User: The target is a DNA-binding phage protein, possibly just one domain of it: MDEALKQMLEQFEAGLRLKAVSVVRQISDETIVYPAELNKKQISKMFGIDPTTFDARFNSHKDFPRIETGGREKYPRDAALKWYNENYMRTGV

The starting antibody Fv is: VH: QVQLVQSGAEVKKPGSSVKVSCKASGYTFTSYEINWVRQAPGQGLEWMGEIRIQAGVAYYNEKFKAKATITADKSTSTAYMELSSLRSEDTAVYYCARGLPEDDDTLGYWGQGTTVTVSS VL: DIQMTQSPSSLSASVGDRVTITCRASQDVRKDLNWYQQKPGKAPKLLIYYASSLRSGVPSRFSGSGSGTDFTFTISSLQPEDIATYFCQQDYGLVWTFGGGTKVEIK

A model of the two together, with the target as the first chain:
């Protein structure tokens, strides 16, 4: 009885711990705000890569979302994230 | 008119710290990053890092990551750079700078510079 | 880090001369290169961005060209007020780096 109760409390605590970690991750993601239109440096940081890697793995695809501005390219944040979610298997080199 | 006005010159002893301010005016402070650049006497320019004001997130040149702490206060439209554990080689002019509206990957607007002198 | 090698380190020219400064990047930086002018005791001033775009209000005697690793800055007709040190800077990498500078003097 005491051993069964101890195991049940440990499982309950482990479940609470996992949920707490999940909530902290959500809060952390929500506090990182990138603008709606990113430059190459910003989009590279958002994906955790350098600009050379961004050019090779993402920007090399004709269908990767981008905005022509007459100067430097800009990248729509939400479209780029959507593209990655749908196409991540194509970003290998 | 975009202006970046920096705090005045500082003379510091080795081992102390200094906090340089950069007050922005004439634009929406949260819409642009603030960059920090140093220039040692008779030397070239070194980019130290930047802060994305809206998120409060700084990104550092690894050379300065242990030396500098870049922050901002949205309520006063002021960016800060704190230099810790000062040494004589930290003697330099420190600039804050912001990009152009047409190209935010530039250093189009500069503060007047803050001279930090570290001497015993 | 991307290294920027600027040459010459100094030059002396007469008023009206064409002045050319070069900058070489240690890797391809596309067109992500800017040029600054700095006079003694003053902050740098952006003249040219994105390799060849002239900032509004900058005299047309200043120009830039190049892409990839090799870039050129030109003053078509040197004026007395152009005495300064000029720097290139790449903004392609996550860490921005400057060239060593070119000091321009009048003979």
């Amino acid at each position: 009885m005491d051993e069964a109760l101890k195991q049940m409390l440990e499982q309950f605590e482990a479940g609470l711990r996992l949920k707490a970690v999940s909530v902290v991750r959500q809060i952390s993601d929500e506090t990182i705000v990138y603008p709606a239109e990113l430059n190459k440096k910003q989009i590279s940081k958002m994906f955790g890569i350098d600009p050379t890697t961004f050019d090779a793995r993402f920007n090399s695809h004709k269908d990767f979302p981008r905005i022509e501005t007459g100067g430097r390219e800009k990248y729509p944040r939400d479209a780029a994230l959507k593209w990655y979610n749908e196409n991540y298997m194509r970003t290998g080199v | 008119q975009v202006q970046l006005v920096q705090s005045g010159a500082e003379v510091k002893k080795p081992g102390s710290s200094v906090k340089v301010s950069c007050k922005a005016s004439g634009y929406t402070f949260t819409s642009y990053e603030i960059n920090w650049v140093r220039q040692a006497p008779g030397q070239g320019l070194e980019w130290m890092g930047e802060i994305r004001i809206q998120a409060g997130v700084a990104y550092y040149n690894e050379k300065f990551k242990a030396k500098a702490t870049i922050t901002a206060d949205k309520s006063t439209s002021t960016a800060y750079m704190e230099l810790s554990s000062l040494r004589s080689e930290d003697t330099a002019v420190y600039y804050c700078a912001r990009g152009l509206p047409e190209d935010d990957d530039t250093l189009g607007y500069w503060g007047q510079g803050t001279t930090v002198t570290v001497s015993s | 880090d991307i290294q920027m090698t600027q040459s010459p380190s100094s030059l002396s020219a007469s008023v009206g001369d064409r002045v050319t400064i070069t900058c070489r990047a240690s890797q391809d930086v596309r067109k992500d290169l800017n040029w600054y002018q700095q006079k003694p005791g003053k902050a740098p001033k952006l003249l040219i961005y994105y390799a060849s775009s002239l900032r509004s209000g900058v005299p047309s005697r200043f120009s830039g060209s190049g892409s990839g690793t090799d870039f050129t800055f030109t003053i078509s007709s040197l004026q007395p007020e152009d005495i300064a040190t000029y720097f290139c800077q790449q903004d392609y990498g996550l860490v921005w780096t400057f060239g060593g500078g070119t000091k321009v003097e009048i003979k």

Which site does it address?

Model: Numbering runs sequentially along each chain; binder residues are marked heavy or light, and the rest are the target's. The site includes Lys40, Lys41, Gln42, Lys45, Pro51 and Asp55 in helices, with Val33, Tyr34, Asn39, Asp50, Gly71, Arg72 and Lys74 in loops. It is rich in positive charge. All structures and effects here are computed, and none is confirmed by experiment.

User: What does light Tyr50Trp do?

Model: It is predicted to be beneficial. Tryptophan lies against Gly71 and Arg72 in CDR-L2, as tyrosine does, and light Asn34 gains a hydrogen bond to Arg72. The broader ring probably covers the glycine backbone and arginine side chain more fully. This mutant becomes the parent sequence, against which new substitutions are judged.

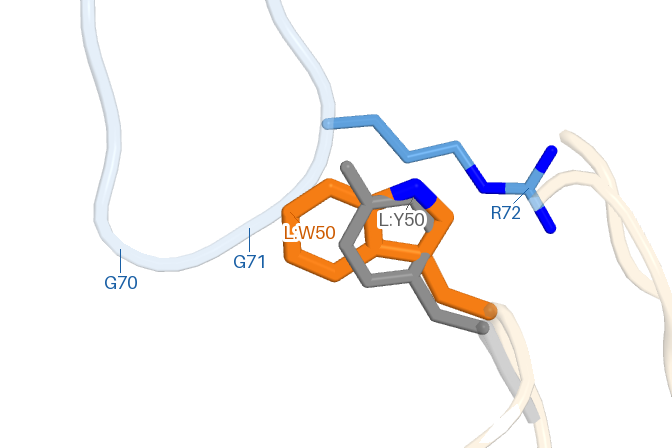
Light Tyr50Trp beside Gly71 and Arg72, with the old side chain gray, the new one orange and target residues blue. Dashes in these pictures mark polar contacts in a single prediction; some don't hold up in repeat predictions, and the text doesn't count them.

User: And light Leu94Ile?

Model: The predicted effect is strongly deleterious. This CDR-L3 leucine touches Lys41, Lys45, Asp50 and Pro51, and its backbone hydrogen-bonds to Lys41. With isoleucine, no reliable binding arrangement emerges. Branching closer to the backbone may fit poorly here, but there are no new contacts to check that against. Leucine stays.

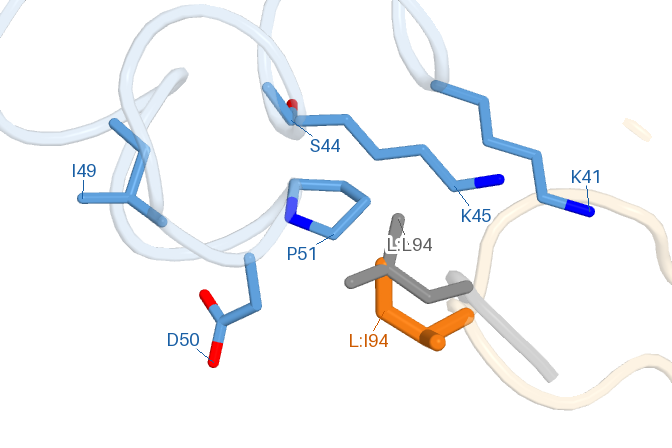
Light Leu94Ile with Lys41, Lys45, Asp50 and Pro51.

User: What about heavy Asp104Asn?

Model: This is predicted to be deleterious. The CDR-H3 aspartate hydrogen-bonds to Asn39 and forms a salt bridge with Lys74, whereas asparagine only grazes Lys74. Heavy Asp105 also loses its salt bridge to Arg72. Since the side chains are similar in size, the charge is probably what matters, and aspartate is kept.

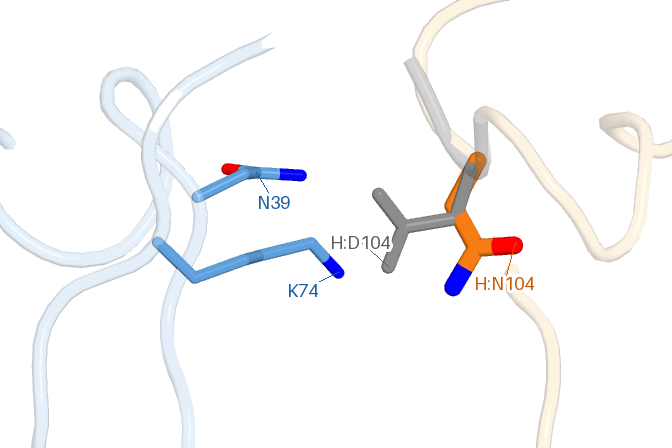
Heavy Asp104Asn with Asn39 and Lys74.

User: How does heavy Arg52Met fare?

Model: It is predicted to be beneficial and enters the parent sequence. In CDR-H2, arginine rests on Val33 and Tyr34 and hydrogen-bonds to the Val33 backbone. Methionine keeps only the Tyr34 contact, while heavy Glu50 now nestles against Lys41. Removing a positive charge near a lysine-rich surface may outweigh the lost bond.

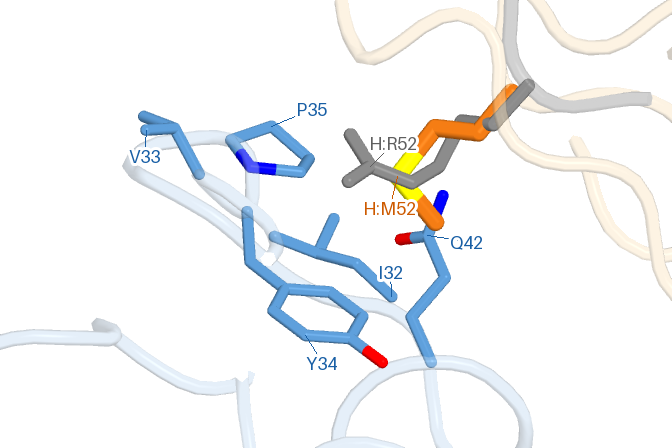
Heavy Arg52Met near Val33, Tyr34 and Gln42.

User: What does light Leu94Ile do in this background?

Model: The prediction is again strongly deleterious, so leucine remains. Isoleucine retains the backbone hydrogen bond to Lys41 and the contacts with Asp50 and Pro51, but no longer packs against Lys41. That modest change does not fully explain so large a penalty.

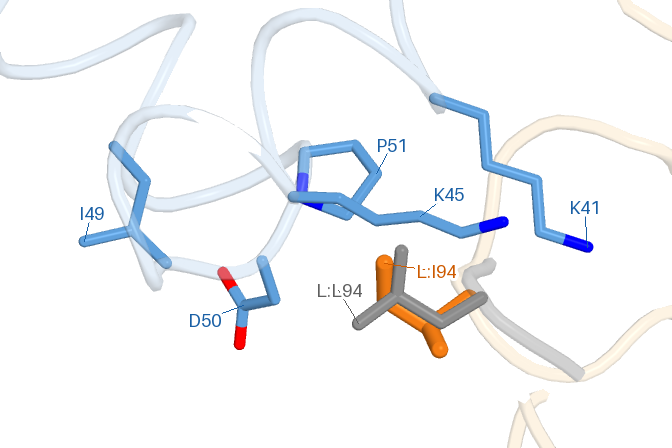
Light Leu94Ile among Lys41, Asp50 and Pro51.

User: And light Leu94Phe?

Model: Phenylalanine is predicted to be deleterious and is not adopted. It preserves leucine's interactions with Lys41 but leaves Asp50 and Pro51, and light Tyr92 also comes off Pro51. A new salt bridge from heavy Glu33 to Lys45 and a contact from heavy Gln54 to Val33 apparently cannot compensate. The rigid ring may not match this surface.

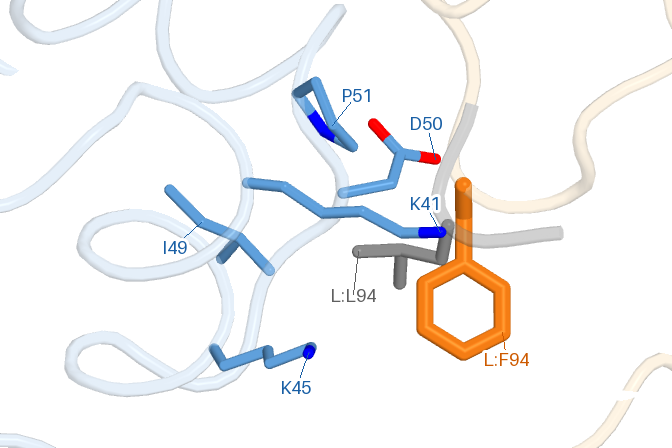
Light Leu94Phe with Lys41, Asp50 and Pro51.

User: What happens with heavy Glu50Met?

Model: A strongly deleterious effect is predicted. This CDR-H2 glutamate packs against Lys41 and forms salt bridges with Lys41 and Lys45. The methionine mutant has no dependable modelled placement on the target. An uncharged side chain cannot balance those lysines, which suggests that the glutamate is an anchor. It stays.

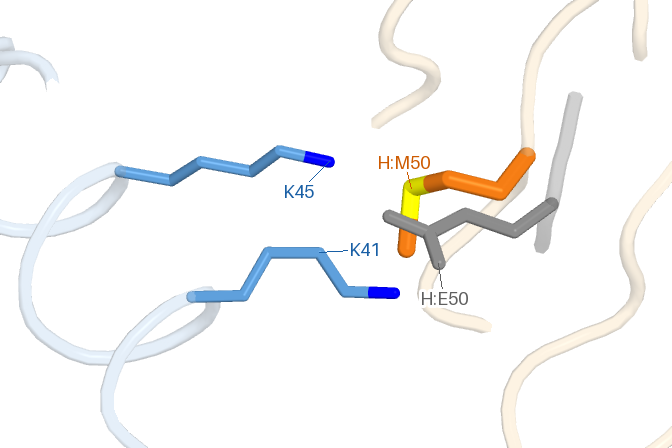
Heavy Glu50Met with Lys41 and Lys45.

User: What about heavy Glu33Tyr?

Model: It is predicted to be strongly deleterious, leaving the parent sequence unchanged. Glutamate in CDR-H1 hydrogen-bonds to Gln42, while tyrosine merely brushes Tyr34, Gln42 and Lys45. Heavy Glu50 also stops packing against Lys41. The ring seems to add bulk without replacing the polar interaction.

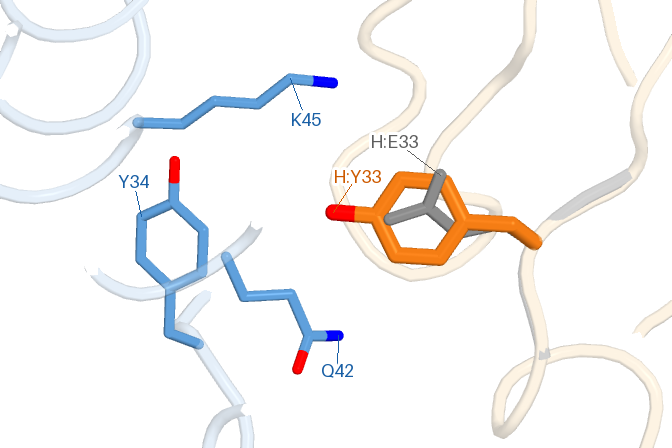
Heavy Glu33Tyr near Tyr34, Gln42 and Lys45, with the old binder overlaid on the new pose.

User: And heavy Glu33Ala?

Model: Alanine is predicted to be deleterious, though less severely. It gives up the Gln42 bond and makes no consistent target contact. Heavy Ala55 reaches Val33, but packing is lost between heavy Glu50 and Lys41, and from heavy Asp105 to Asn39 and Arg72. With both a large and a small replacement disfavored, glutamate's hydrogen bond or charge probably matters, and it is retained.

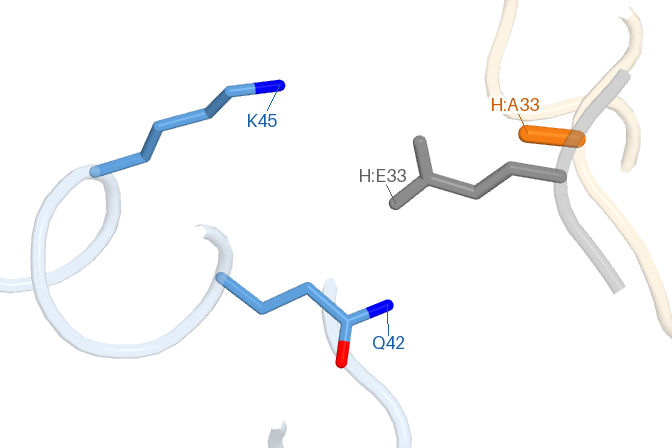
Heavy Glu33Ala with Gln42 and Lys45.

User: How does light Trp50Ile compare?

Model: The substitution is predicted to be deleterious, so tryptophan stays. Isoleucine still touches Gly71 and Arg72, but the hydrogen bond from light Asn34 to Arg72 disappears, as it is also absent with tyrosine. A broad, flat ring may best hold the arginine in place for that bond.

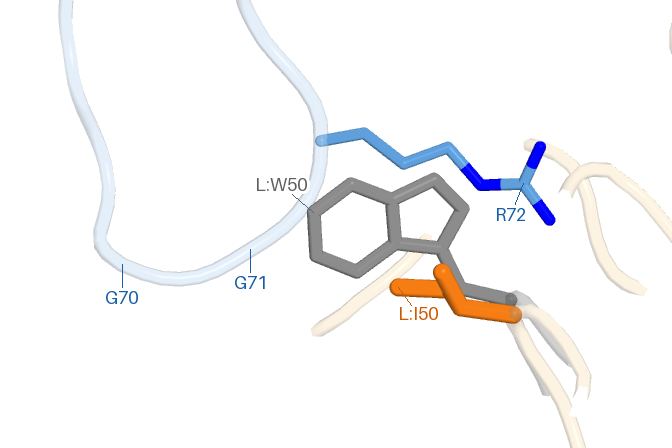
Light Trp50Ile beside Gly70, Gly71 and Arg72.

User: What does heavy Asp105Thr do?

Model: Its predicted effect is beneficial, and it joins the parent sequence. Aspartate in CDR-H3 packs against Asn39 and Arg72, with a hydrogen bond to the former and a salt bridge to the latter. Threonine simply rests on Asn39 and hydrogen-bonds to Arg72. That arginine already pairs with heavy Asp103, light Asp32 and light Asp91, so a neutral partner may relieve crowding of negative charges.

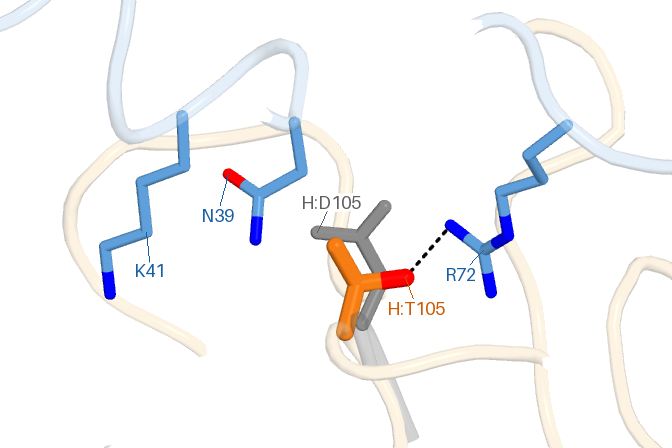
Heavy Asp105Thr with Asn39, Lys41 and Arg72.

User: And heavy Asp103Gln?

Model: This mutant is predicted to be deleterious. Aspartate's packing and salt bridge with Arg72 give way to a hydrogen bond from glutamine, and heavy Thr106 also bonds to Arg72. The acids around this arginine are apparently not equally dispensable, at least once heavy position 105 is neutral. Aspartate is kept.

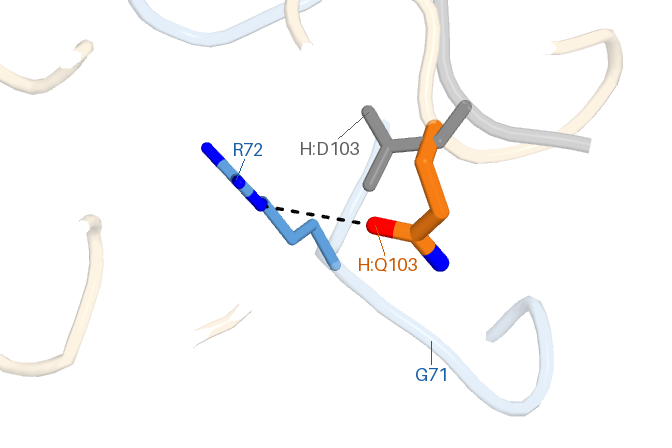
Heavy Asp103Gln beside Gly71 and Arg72.

User: What about light Leu94Trp?

Model: A deleterious effect is predicted, and leucine stays. Tryptophan preserves the backbone bond to Lys41 and the contacts with Lys45, Asp50 and Pro51. Heavy Glu33 gains a salt bridge to Lys45, but light Tyr92 loses Pro51, as with phenylalanine. Touching the same residues need not mean fitting as well, and the ring may displace its neighbor.

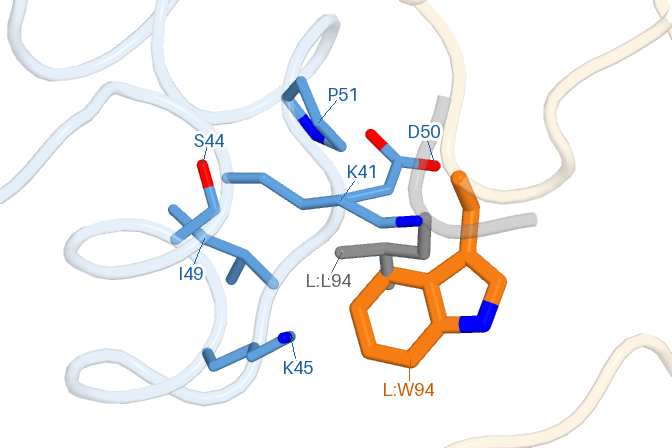
Light Leu94Trp with Lys41, Lys45, Asp50 and Pro51.

User: How does light Trp96Asp fare?

Model: It is predicted to be neutral and is not carried forward. In CDR-L3, tryptophan's packing against Lys41 becomes a salt bridge. Lys41 loses heavy Glu50 and the backbone bond from light Leu94, but gains backbone bonds from light Asp91 and light Gly93, while light Asp32 adds packing against Arg72. The lysine seems to trade one set of partners for a comparable one.

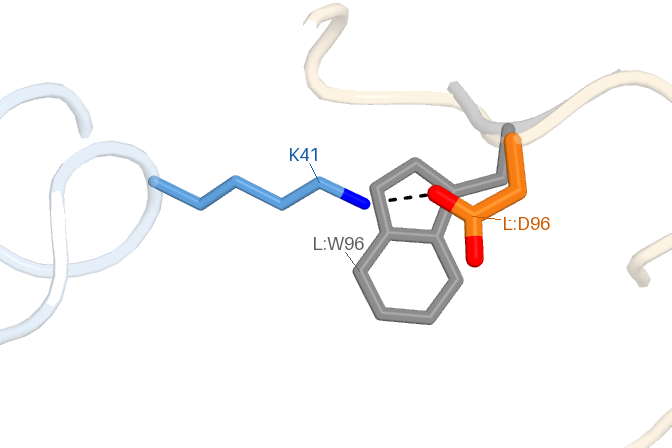
Light Trp96Asp with Lys41.

User: And light Leu94Ile, with heavy Thr105 present?

Model: Isoleucine is predicted to be deleterious here as well, though less than before, and leucine remains. The Lys41 backbone bond and the contacts with Asp50 and Pro51 persist, but Lys45 is no longer touched, and light Asn34 loses its bond to Arg72. The recurring penalty suggests that shape matters beyond hydrophobicity.

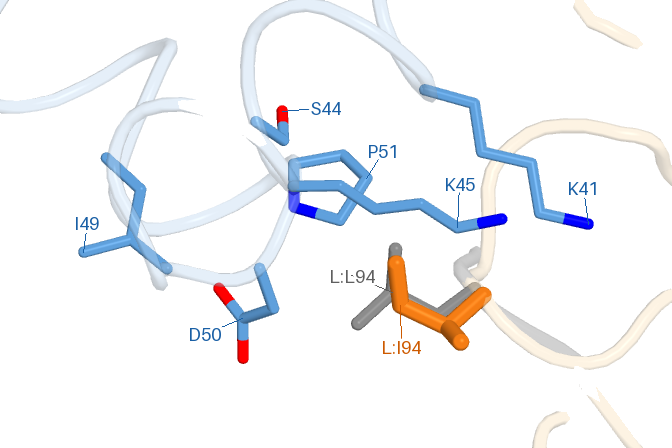
Light Leu94Ile near Lys41, Lys45, Asp50 and Pro51.

User: What happens with light Leu94Lys?

Model: The predicted result is deleterious, so it is not kept. Lysine retains the Lys41 backbone bond and touches Asp50 without forming a salt bridge, but abandons Lys45 and Pro51. Light Tyr92 loses Pro51 too, while heavy Glu33 pairs with Lys45. Like the other replacements, lysine probably fails to reproduce leucine's fit, and its charge may be unwelcome beside the target's lysines.

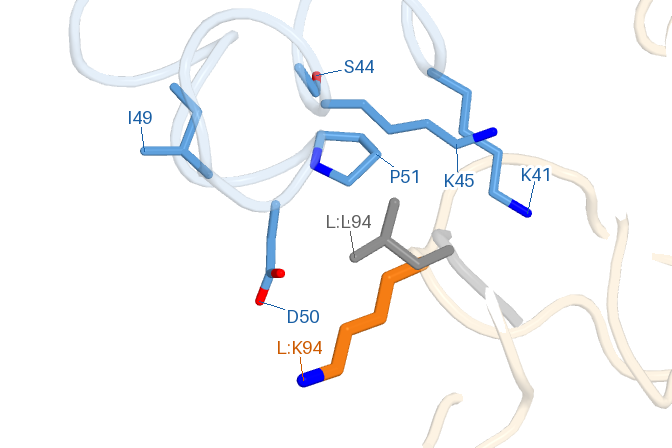
Light Leu94Lys among Lys41, Lys45, Asp50 and Pro51.

User: Which design is best overall?

Model: The one combining light Tyr50Trp with heavy Arg52Met/Asp105Thr is predicted to be far better than the start, with a confidently modelled interface. Its sequence is: VH: QVQLVQSGAEVKKPGSSVKVSCKASGYTFTSYEINWVRQAPGQGLEWMGEIMIQAGVAYYNEKFKAKATITADKSTSTAYMELSSLRSEDTAVYYCARGLPEDDTTLGYWGQGTTVTVSS VL: DIQMTQSPSSLSASVGDRVTITCRASQDVRKDLNWYQQKPGKAPKLLIYWASSLRSGVPSRFSGSGSGTDFTFTISSLQPEDIATYFCQQDYGLVWTFGGGTKVEIK

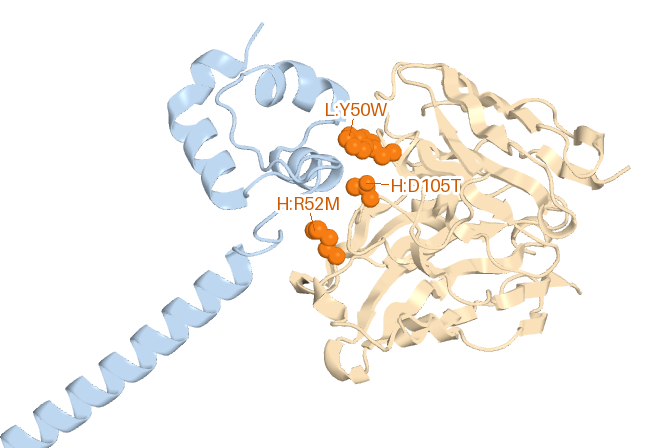
The whole final complex, with the target pale blue, the binder pale orange and side chains that differ from the start as orange spheres.

User: What does this target want from a binder?

Model: The predictions favor well-placed acids: heavy Glu50 for Lys41 and Lys45, heavy Asp103 for Arg72, heavy Asp104 for Lys74 and Asn39, and heavy Glu33 for Gln42. Light Asp32 and light Asp91 also pair with Arg72, and light Arg30 and light Tyr92 engage Asp55, though none of these is varied.

Elsewhere, the predictions favor tryptophan at light 50 over Gly71 and Arg72, methionine at heavy 52 against Tyr34, a small neutral hydroxyl side chain at heavy 105, and leucine at light 94 beside Lys45, Asp50 and Pro51. Light 96 accepts either tryptophan or aspartate next to Lys41.

They argue against neutralizing the acids at heavy 33, 50, 103 and 104, against arginine at heavy 52, and against a smaller side chain at light 50. At light 94, they disfavor aromatic rings, lysine and even leucine's isomer, isoleucine.